Shaping a minibinder for a bacterial DUF721 protein

A lone tyrosine sits among the leucines on a helical stretch of the target, a bacterial DUF721 domain-containing protein. A 92-residue minibinder uses three helices to cover this stretch and reach a neighbouring strand.

Target sequence: MSQKGHGLAPLGHVLAGYLERSGLARKVEEASVVPAWPELVGPAIAAVTTPLRVADGVLVVAVRSSAWLMELRLMEGEILKRINAGRRSGRISRIRFVMGEG

Starting binder: SLEDVAEVRRLWKRIGEIIRRYEEERPGEPIRLPREHAFLVARFFARQMRILRAAGQSVDLVRDAHADFILYLLAGQPELAEEVREFVRRNA

Folding the sequences together gives this model.
């Protein structure tokens, strides 16, 4: 590989190429749902849940209260609307609520 | 954290503006980033790793991109490259 080509390539071309090939911007936006969870659901729900991971549009959330588990499953659509408001990439398509300590 | 997410978004815009200006003002010239700009990019990588790790995702893609940044954009600045590498290691 010619170093002159790489050393003379525009900086934006190198960085943009990496970002496009990796899908990294989309993955980071998707991942941002985890730190945002307490603000999205409020303190009462945040106190009994732990977001565990997110991949391929699926967010997995541990629920520490069985009383809340059914209610949260019924609220999935509303929570998804809050999550996805303002997102141009990294949208979440499903939330899996599972019993656990997280 | 939410602060990490907010910072990644701010840095993305700032880095894009910096890149565009380098391409417009110095076409074809070897790239020598000022120290300030090199650390902006370093913070961008470190914060992305923290976000991905918190979401249970691999940081390998970001680490590879950081290595490319060091290799191609800081090649003529070995002392700065080492400082940036250590910064990312400590702050990711």
């Amino acid at each position: 590989m010619s170093q002159k080509g790489h050393g003379l390539a525009p900086l934006g071309h190198v960085l943009a190429g990496y970002l496009e090939r990796s899908g990294l911007a989309r993955k980071v936006e998707e991942a941002s749902v985890v730190p945002a969870w307490p603000e999205l659901v409020g303190p009462a729900i945040a106190a009994v849940t732990t977001p565990l991971r997110v991949a391929d549009g699926v967010l997995v959330v541990a629920v520490r209260s069985s009383a809340w588990l059914m209610e949260l499953r019924l609220m999935e659509g509303e929570i998804l609307k809050r999550i996805n408001a303002g997102r141009r990439s990294g949208r979440i398509s499903r939330i899996r609520f599972v019993m656990g300590e997280g | 954290s939410l602060e990490d997410v907010a910072e990644v978004r701010r840095l993305w815009k700032r880095i894009g503006e910096i890149i565009r200006r380098y391409e417009e003002e110095r076409p074809g010239e070897p790239i020598r980033l000022p120290r300030e700009h090199a650390f902006l990019v370093a913070r961008f990588f470190a914060r992305q790793m923290r976000i991905l790790r918190a979401a249970g995702q691999s940081v390998d893609l970001v680490r590879d991109a950081h290595a490319d940044f060091i290799l191609y954009l800081l090649a003529g600045q070995p002392e700065l490259a080492e400082e940036v590498r250590e910064f990312v290691r400590r702050n990711a």

All structures and binding effects here are computed predictions, and none is an experimental measurement. Each round mutates the parent sequence, meaning the best design so far, and is judged against it.

Q: Round 1 makes Q57N, shortening a binder loop glutamine that hydrogen-bonds to the target's E30 and V54 backbone. Gain, loss or no change?

A: A predicted gain, and Q57N joins the parent sequence. The asparagine only grazes target V54 and A55, which does not explain the result. The benefit may lie elsewhere, as binder E23, Q48 and H66 pick up contacts with target L11, L24 and Y18, respectively.

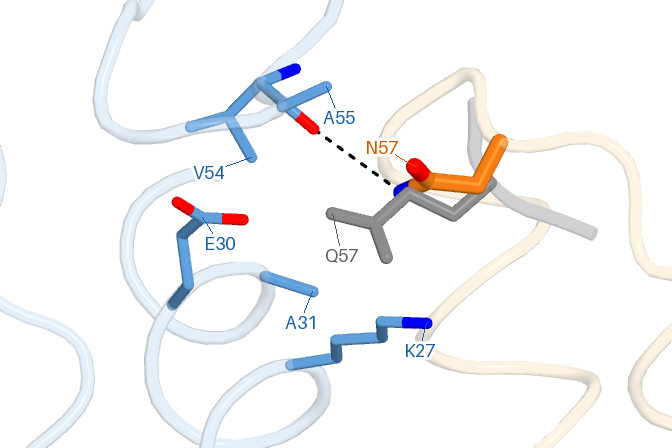
Q57N near target E30, V54 and A55, with the old side chain gray, the new one orange and target residues blue. Only one of the repeated predictions is pictured each time, with dashes for its possible hydrogen bonds; the text goes by what most predictions agree on, which may be fewer bonds.

Q: Binder A65, in helix 3, rests against target Y18 and hydrogen-bonds to it through the backbone. Does A65M, in round 2, weaken or strengthen the association?

A: It does neither in the prediction, so the parent sequence stays. Methionine keeps both interactions and reaches target S22, but touching that small polar residue apparently adds little.

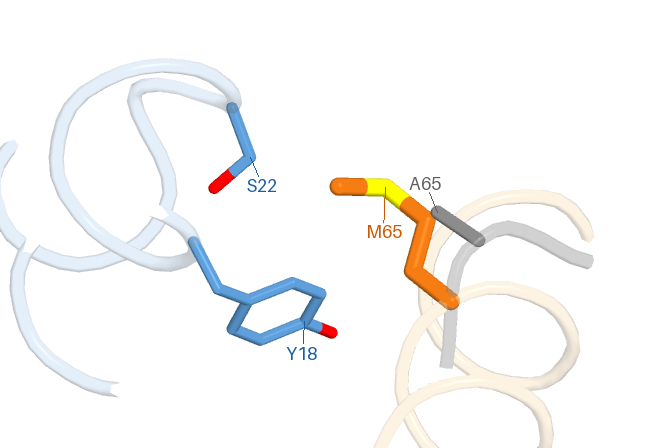
A65M beside target Y18 and S22.

Q: Round 3 makes F45M in helix 2, where the binder's phenylalanine lies against target L15 and Y18. Is this variant worth pursuing?

A: No, it is predicted to bind worse. Methionine hardly reaches Y18, the binder shifts, and the backbone hydrogen bonds from binder A65 and H66 to that tyrosine disappear. A flexible chain probably cannot brace this region as a broad, rigid ring does.

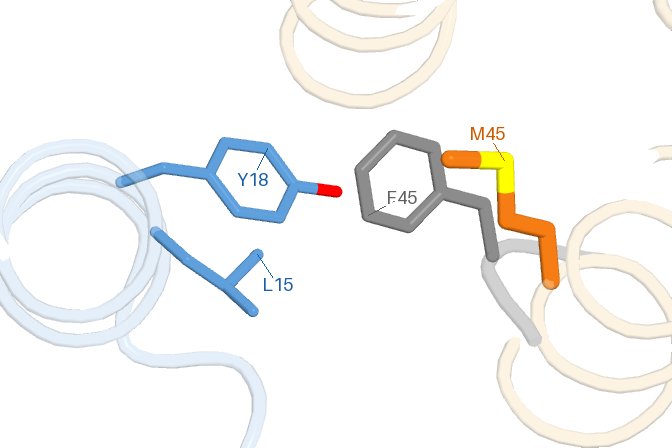
F45M with target L15 and Y18.

Q: Binder I51, in helix 2, nestles against target V28 and A31. With I51Y in round 4, would you call the result a stronger or weaker binder?

A: Far weaker, by prediction, and no reliable bound arrangement emerges. The likely difficulty is size, since a close fit against valine and alanine would leave little room for a tyrosine ring.

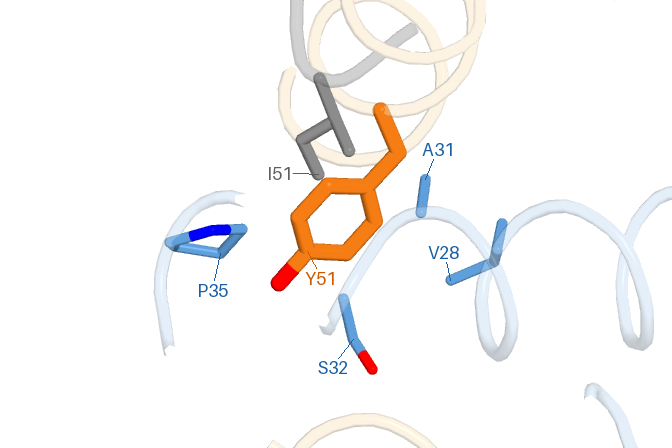
I51Y among target V28, A31, S32 and P35.

Q: Round 5 trims a binder loop isoleucine that touches target L11. What consequence do you predict from I31V for target engagement?

A: Probably no change, and the mutation is not kept. Valine still meets L11, suggesting that the extra carbon of isoleucine is dispensable.

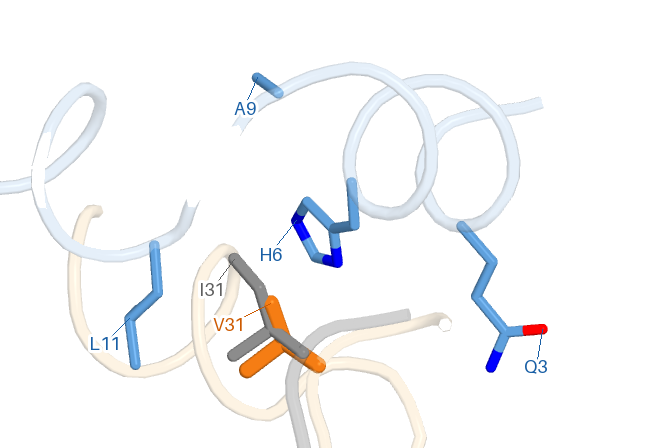
I31V near target H6, A9 and L11.

Q: Round 6 enlarges binder A54, a helix 2 residue that just brushes target V34. Gain, loss or no change from A54I?

A: A predicted loss. Isoleucine reaches target P35, but binder L2 loses that same proline, while binder F44 and Q48 part from target L19 and L24. The added bulk seems to win its contact at the expense of existing packing.

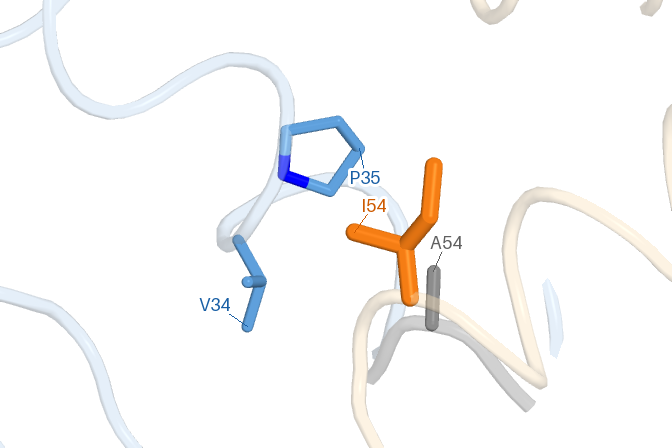
A54I beside target V34 and P35.

Q: Round 7 pairs R9K with A65I. Binder R9, in helix 1, forms a salt bridge with target E29, and binder A65 sits on target Y18. Does the pair weaken or strengthen the association?

A: It greatly strengthens the modelled association, and both mutations enter the parent sequence. Binder I65 spans target Y18 and L24, binder L61 also reaches L24, and binder D68 hydrogen-bonds to Y18. The new lysine scarcely meets E29. Better hydrophobic packing around helix 3 is the plausible cause, though neither mutation is tested alone.

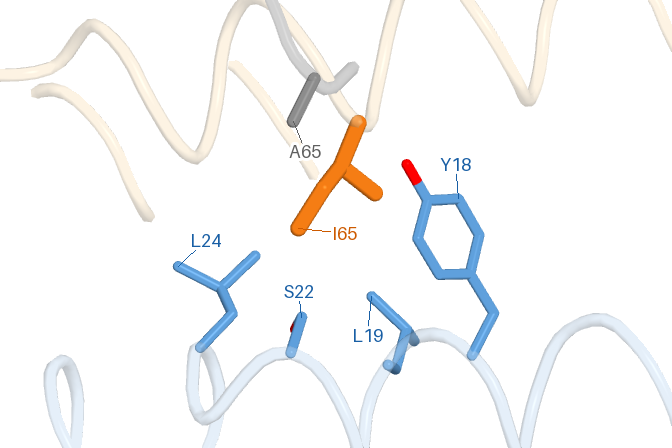
A65I among target Y18, L19, S22 and L24.

Q: Binder L2, at the start of helix 1, lies across target P35, A36 and E39. Is the L2A variant of round 8 worth pursuing?

A: No, its predicted binding is far worse. Alanine retains only a faint touch on P35. The leucine probably anchors this end of the helix, and a methyl group is too short for the job.

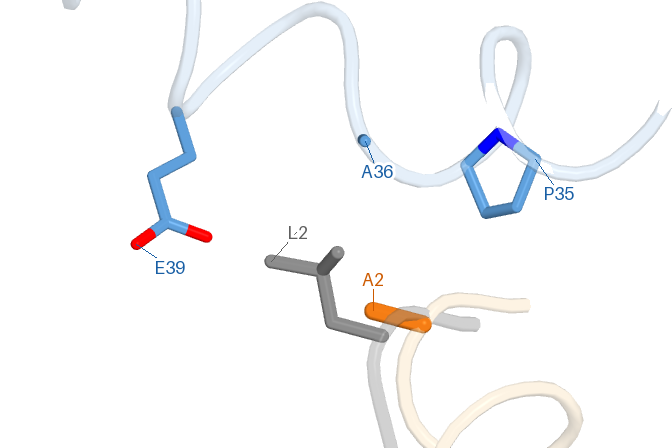
L2A facing target P35, A36 and E39.

Q: Round 9 combines L52D and G56K. The binder's L52, in helix 2, presses on target K27 and V28, while its loop residue G56 skims the target's own L52 and R53. Would you call the result stronger or weaker?

A: Much weaker in the prediction, with no dependable placement on the target. Aspartate may bury a charge against valine, and lysine may strain the loop or repel target R53. Either mutation could be responsible.

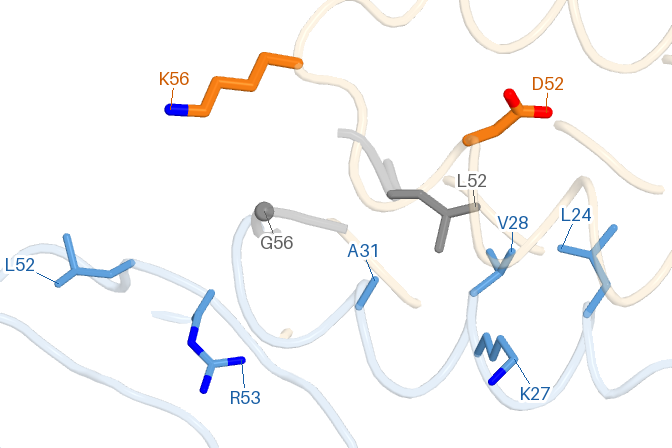
L52D and G56K laid onto the parent sequence's pose, near target K27, V28, L52 and R53.

Q: Round 10 makes Q48K and N57Q. Binder Q48, in helix 2, contacts target V28, and binder N57 now hydrogen-bonds to the target's V54 backbone. What do you predict for engagement?

A: Probably much weaker engagement. Both replacements keep those contacts, although binder F69 loses target L19, so the contacts explain little. A charge beside hydrophobic V28 may be costly, as may undoing round 1.

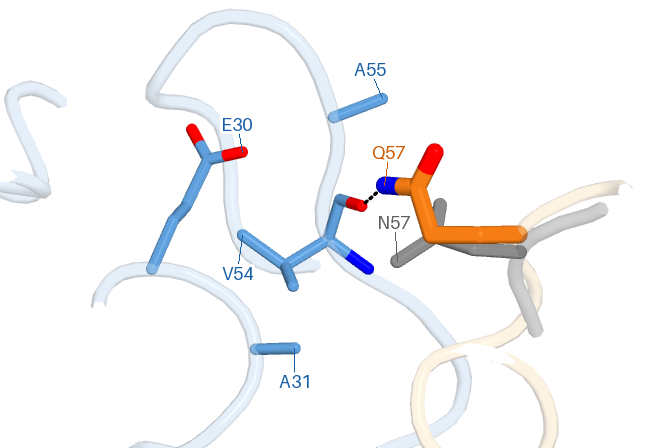
N57Q near target E30, A31, V54 and A55.

Q: Round 11 changes only binder Q48, offering its neighbour, target V28, a hydrophobic partner. Gain, loss or no change from Q48I?

A: A large predicted loss, and the complex cannot be modelled with confidence. Isoleucine branches close to the backbone and may fit this helix position poorly, or the glutamine's polar tip may be needed.

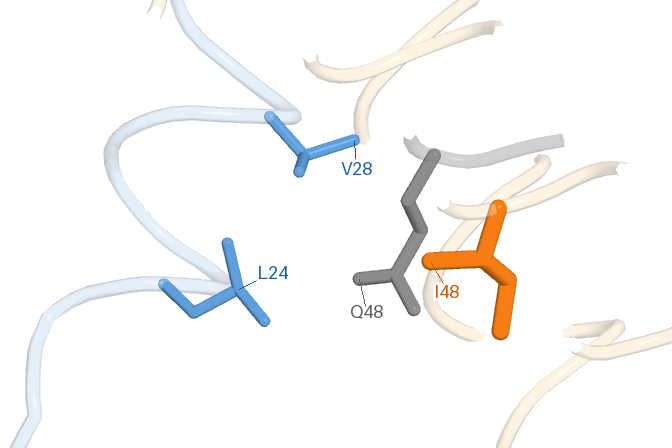
Q48I laid onto the parent sequence's pose, beside target L24 and V28.

Q: Round 12 makes L52M, replacing the binder leucine that leans on target K27 and V28. Does it weaken or strengthen the association?

A: Neither, as computed, and leucine stays. Methionine covers the same residues, so the position seems to accept another hydrophobic side chain of similar size.

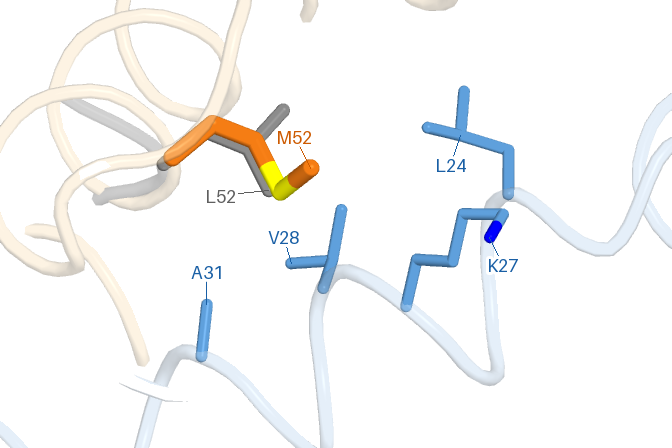
L52M against target K27 and V28.

Q: Round 13 joins L2A with E23M, at opposite ends of helix 1. Binder L2 covers target P35, A36 and E39, while binder E23 touches target P10 and L11 and hydrogen-bonds to the latter's backbone. Is this variant worth pursuing?

A: No, it is expected to bind far worse. Alanine again gives up most of the packing, methionine keeps only P10, and the binder shifts. L2A alone causes a large drop, so this says little about E23M.

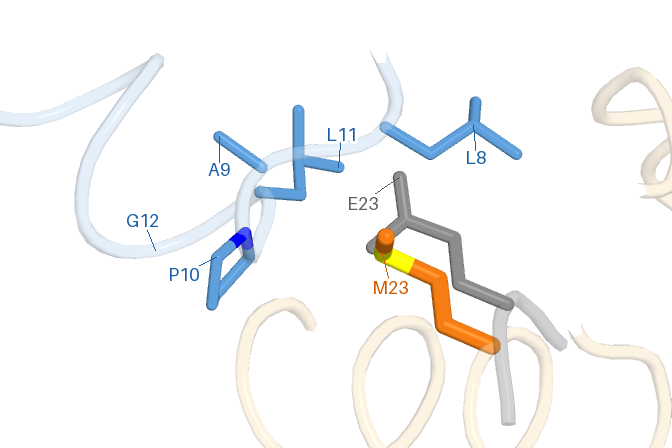
E23M near target P10, L11 and G12.

Q: Binder L73, in helix 3, makes only glancing contact with target L11 and L15. With L73Q in round 14, would you call the binder stronger or weaker?

A: Far weaker, according to the prediction. Glutamine does settle against L11, but the binder moves and its E23 loses the hydrogen bond to the target backbone. The leucine may support a hydrophobic cluster that a polar amide disturbs, so light contact need not mean a position is free to change.

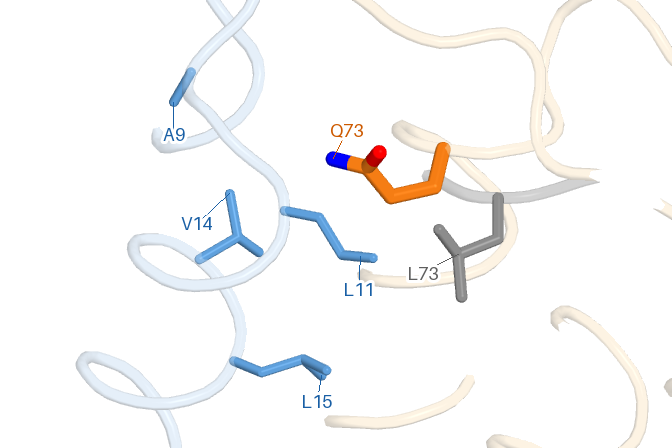
L73Q with target L11, V14 and L15.

Q: Round 15 makes F44V and I51T in helix 2, where binder F44 meets target L19 and binder I51 meets target V28 and A31. What consequence do you predict?

A: Probably much weaker engagement, with no trustworthy bound structure to inspect. Both mutations remove hydrophobic surface, and threonine adds a hydroxyl at a nonpolar contact. That plausibly undermines the centre of the interface, though their shares cannot be separated.

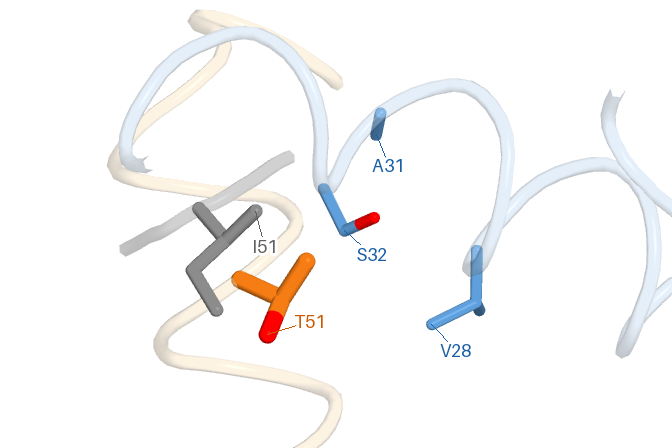
I51T beside target V28, A31 and S32.

Q: Round 16 shrinks binder V62, a helix 3 residue touching target L24. Gain, loss or no change from V62A?

A: A predicted gain, and V62A is carried forward. Alanine still touches L24, and binder L61 gains target S22. The smaller side chain may let the helix settle more comfortably, and alanine also favors helical structure more than valine does.

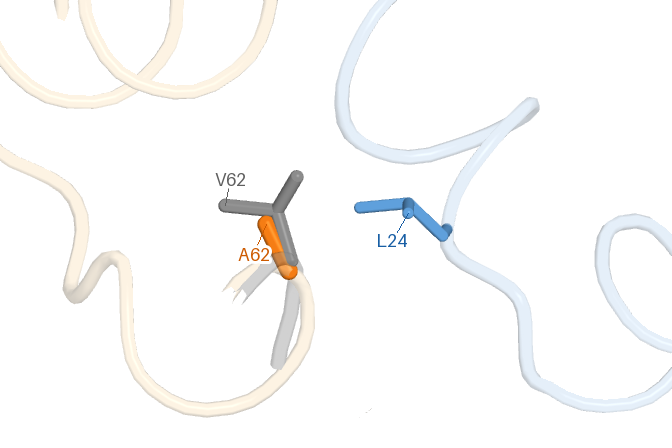
V62A next to target L24.

Q: Round 17 makes A6R and K9R in helix 1, where neither binder residue currently holds a lasting target contact. Does the pair weaken or strengthen the association?

A: It strengthens the predicted association, and both arginines join the parent sequence. Binder R6 forms a salt bridge with target E39, and binder R9 restores the one with target E29, despite lying near the positive target R87. Pairing with the glutamates seems to outweigh that repulsion, but neither mutation can be credited alone.

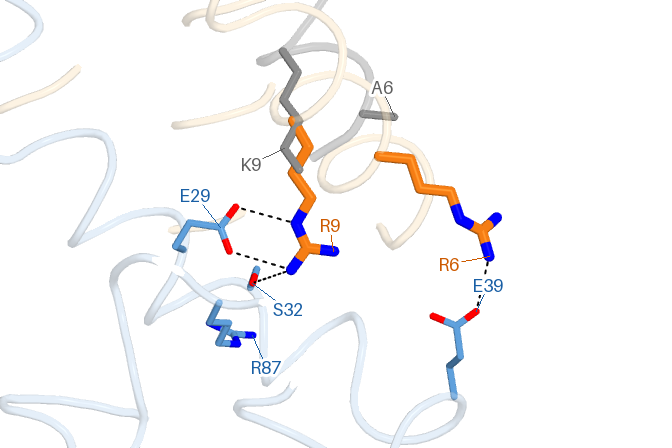
A6R and K9R with target E29, S32, E39 and R87.

Q: Binder E23, in helix 1, now touches target G12 and hydrogen-bonds to the target's L15 backbone. Is the E23S variant of round 18 worth pursuing?

A: Not for binding, which is predicted to be about the same, so glutamate stays. Serine keeps the G12 contact without the hydrogen bond, suggesting that this bond contributes little.

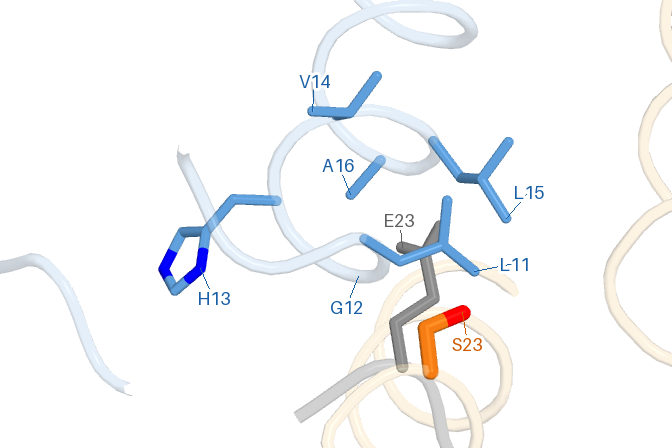
E23S near target G12 and L15.

Q: Binder Q48 now rests on target L24 and V28. With Q48L in round 19, would you call the result stronger or weaker?

A: Weaker, as modelled. Leucine touches the same residues, but farther away binder R6 loses its salt bridge to target E39. Since isoleucine also fares badly, as does lysine in a paired mutation, the position may prefer glutamine's slender shape and neutral polar tip despite its hydrophobic neighbours.

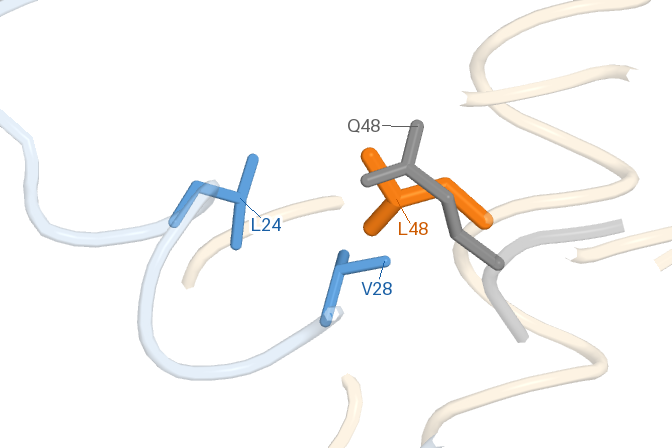
Q48L against target L24 and V28.

The best design overall comes from round 17 and is predicted to bind far better than the start. It carries A6R, Q57N, V62A and A65I, with position 9 back at its original arginine.

Final binder: SLEDVREVRRLWKRIGEIIRRYEEERPGEPIRLPREHAFLVARFFARQMRILRAAGNSVDLARDIHADFILYLLAGQPELAEEVREFVRRNA

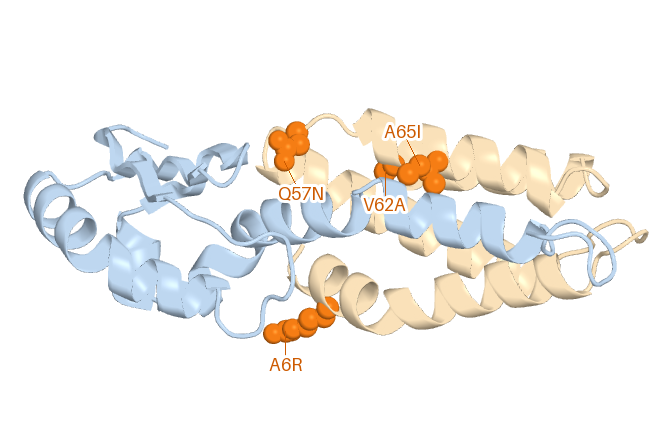
The whole final complex, with the target pale blue, the binder pale orange and side chains that differ from the start as orange spheres.

The predictions favor a binder that lays well-fitted hydrophobic side chains along the target's helices. In helix 2, that means an aromatic F45 near target L19 and L24, I51 against target V28 and A31, and leucine or methionine at position 52. In helix 3, the favored combination has a small A62 at target L24, I65 spanning target Y18 and L24, D68 hydrogen-bonding to the tyrosine, and a nonpolar L73. In helix 1, L2 needs its reach toward target A36 and E39.

Around that packing, the predictions favor binder arginines at 6 and 9, taken together, facing target E39 and E29, along with glutamine at 48 and asparagine at 57 beside the target strand. Binder positions 23 and 31 tolerate smaller residues. The changes to avoid are shrinking L2, removing the ring at 45, adding bulk at 51 or 54, making 48 hydrophobic or making 73 polar. On the less certain evidence of paired mutations, charges at 48 or 52 are also best avoided.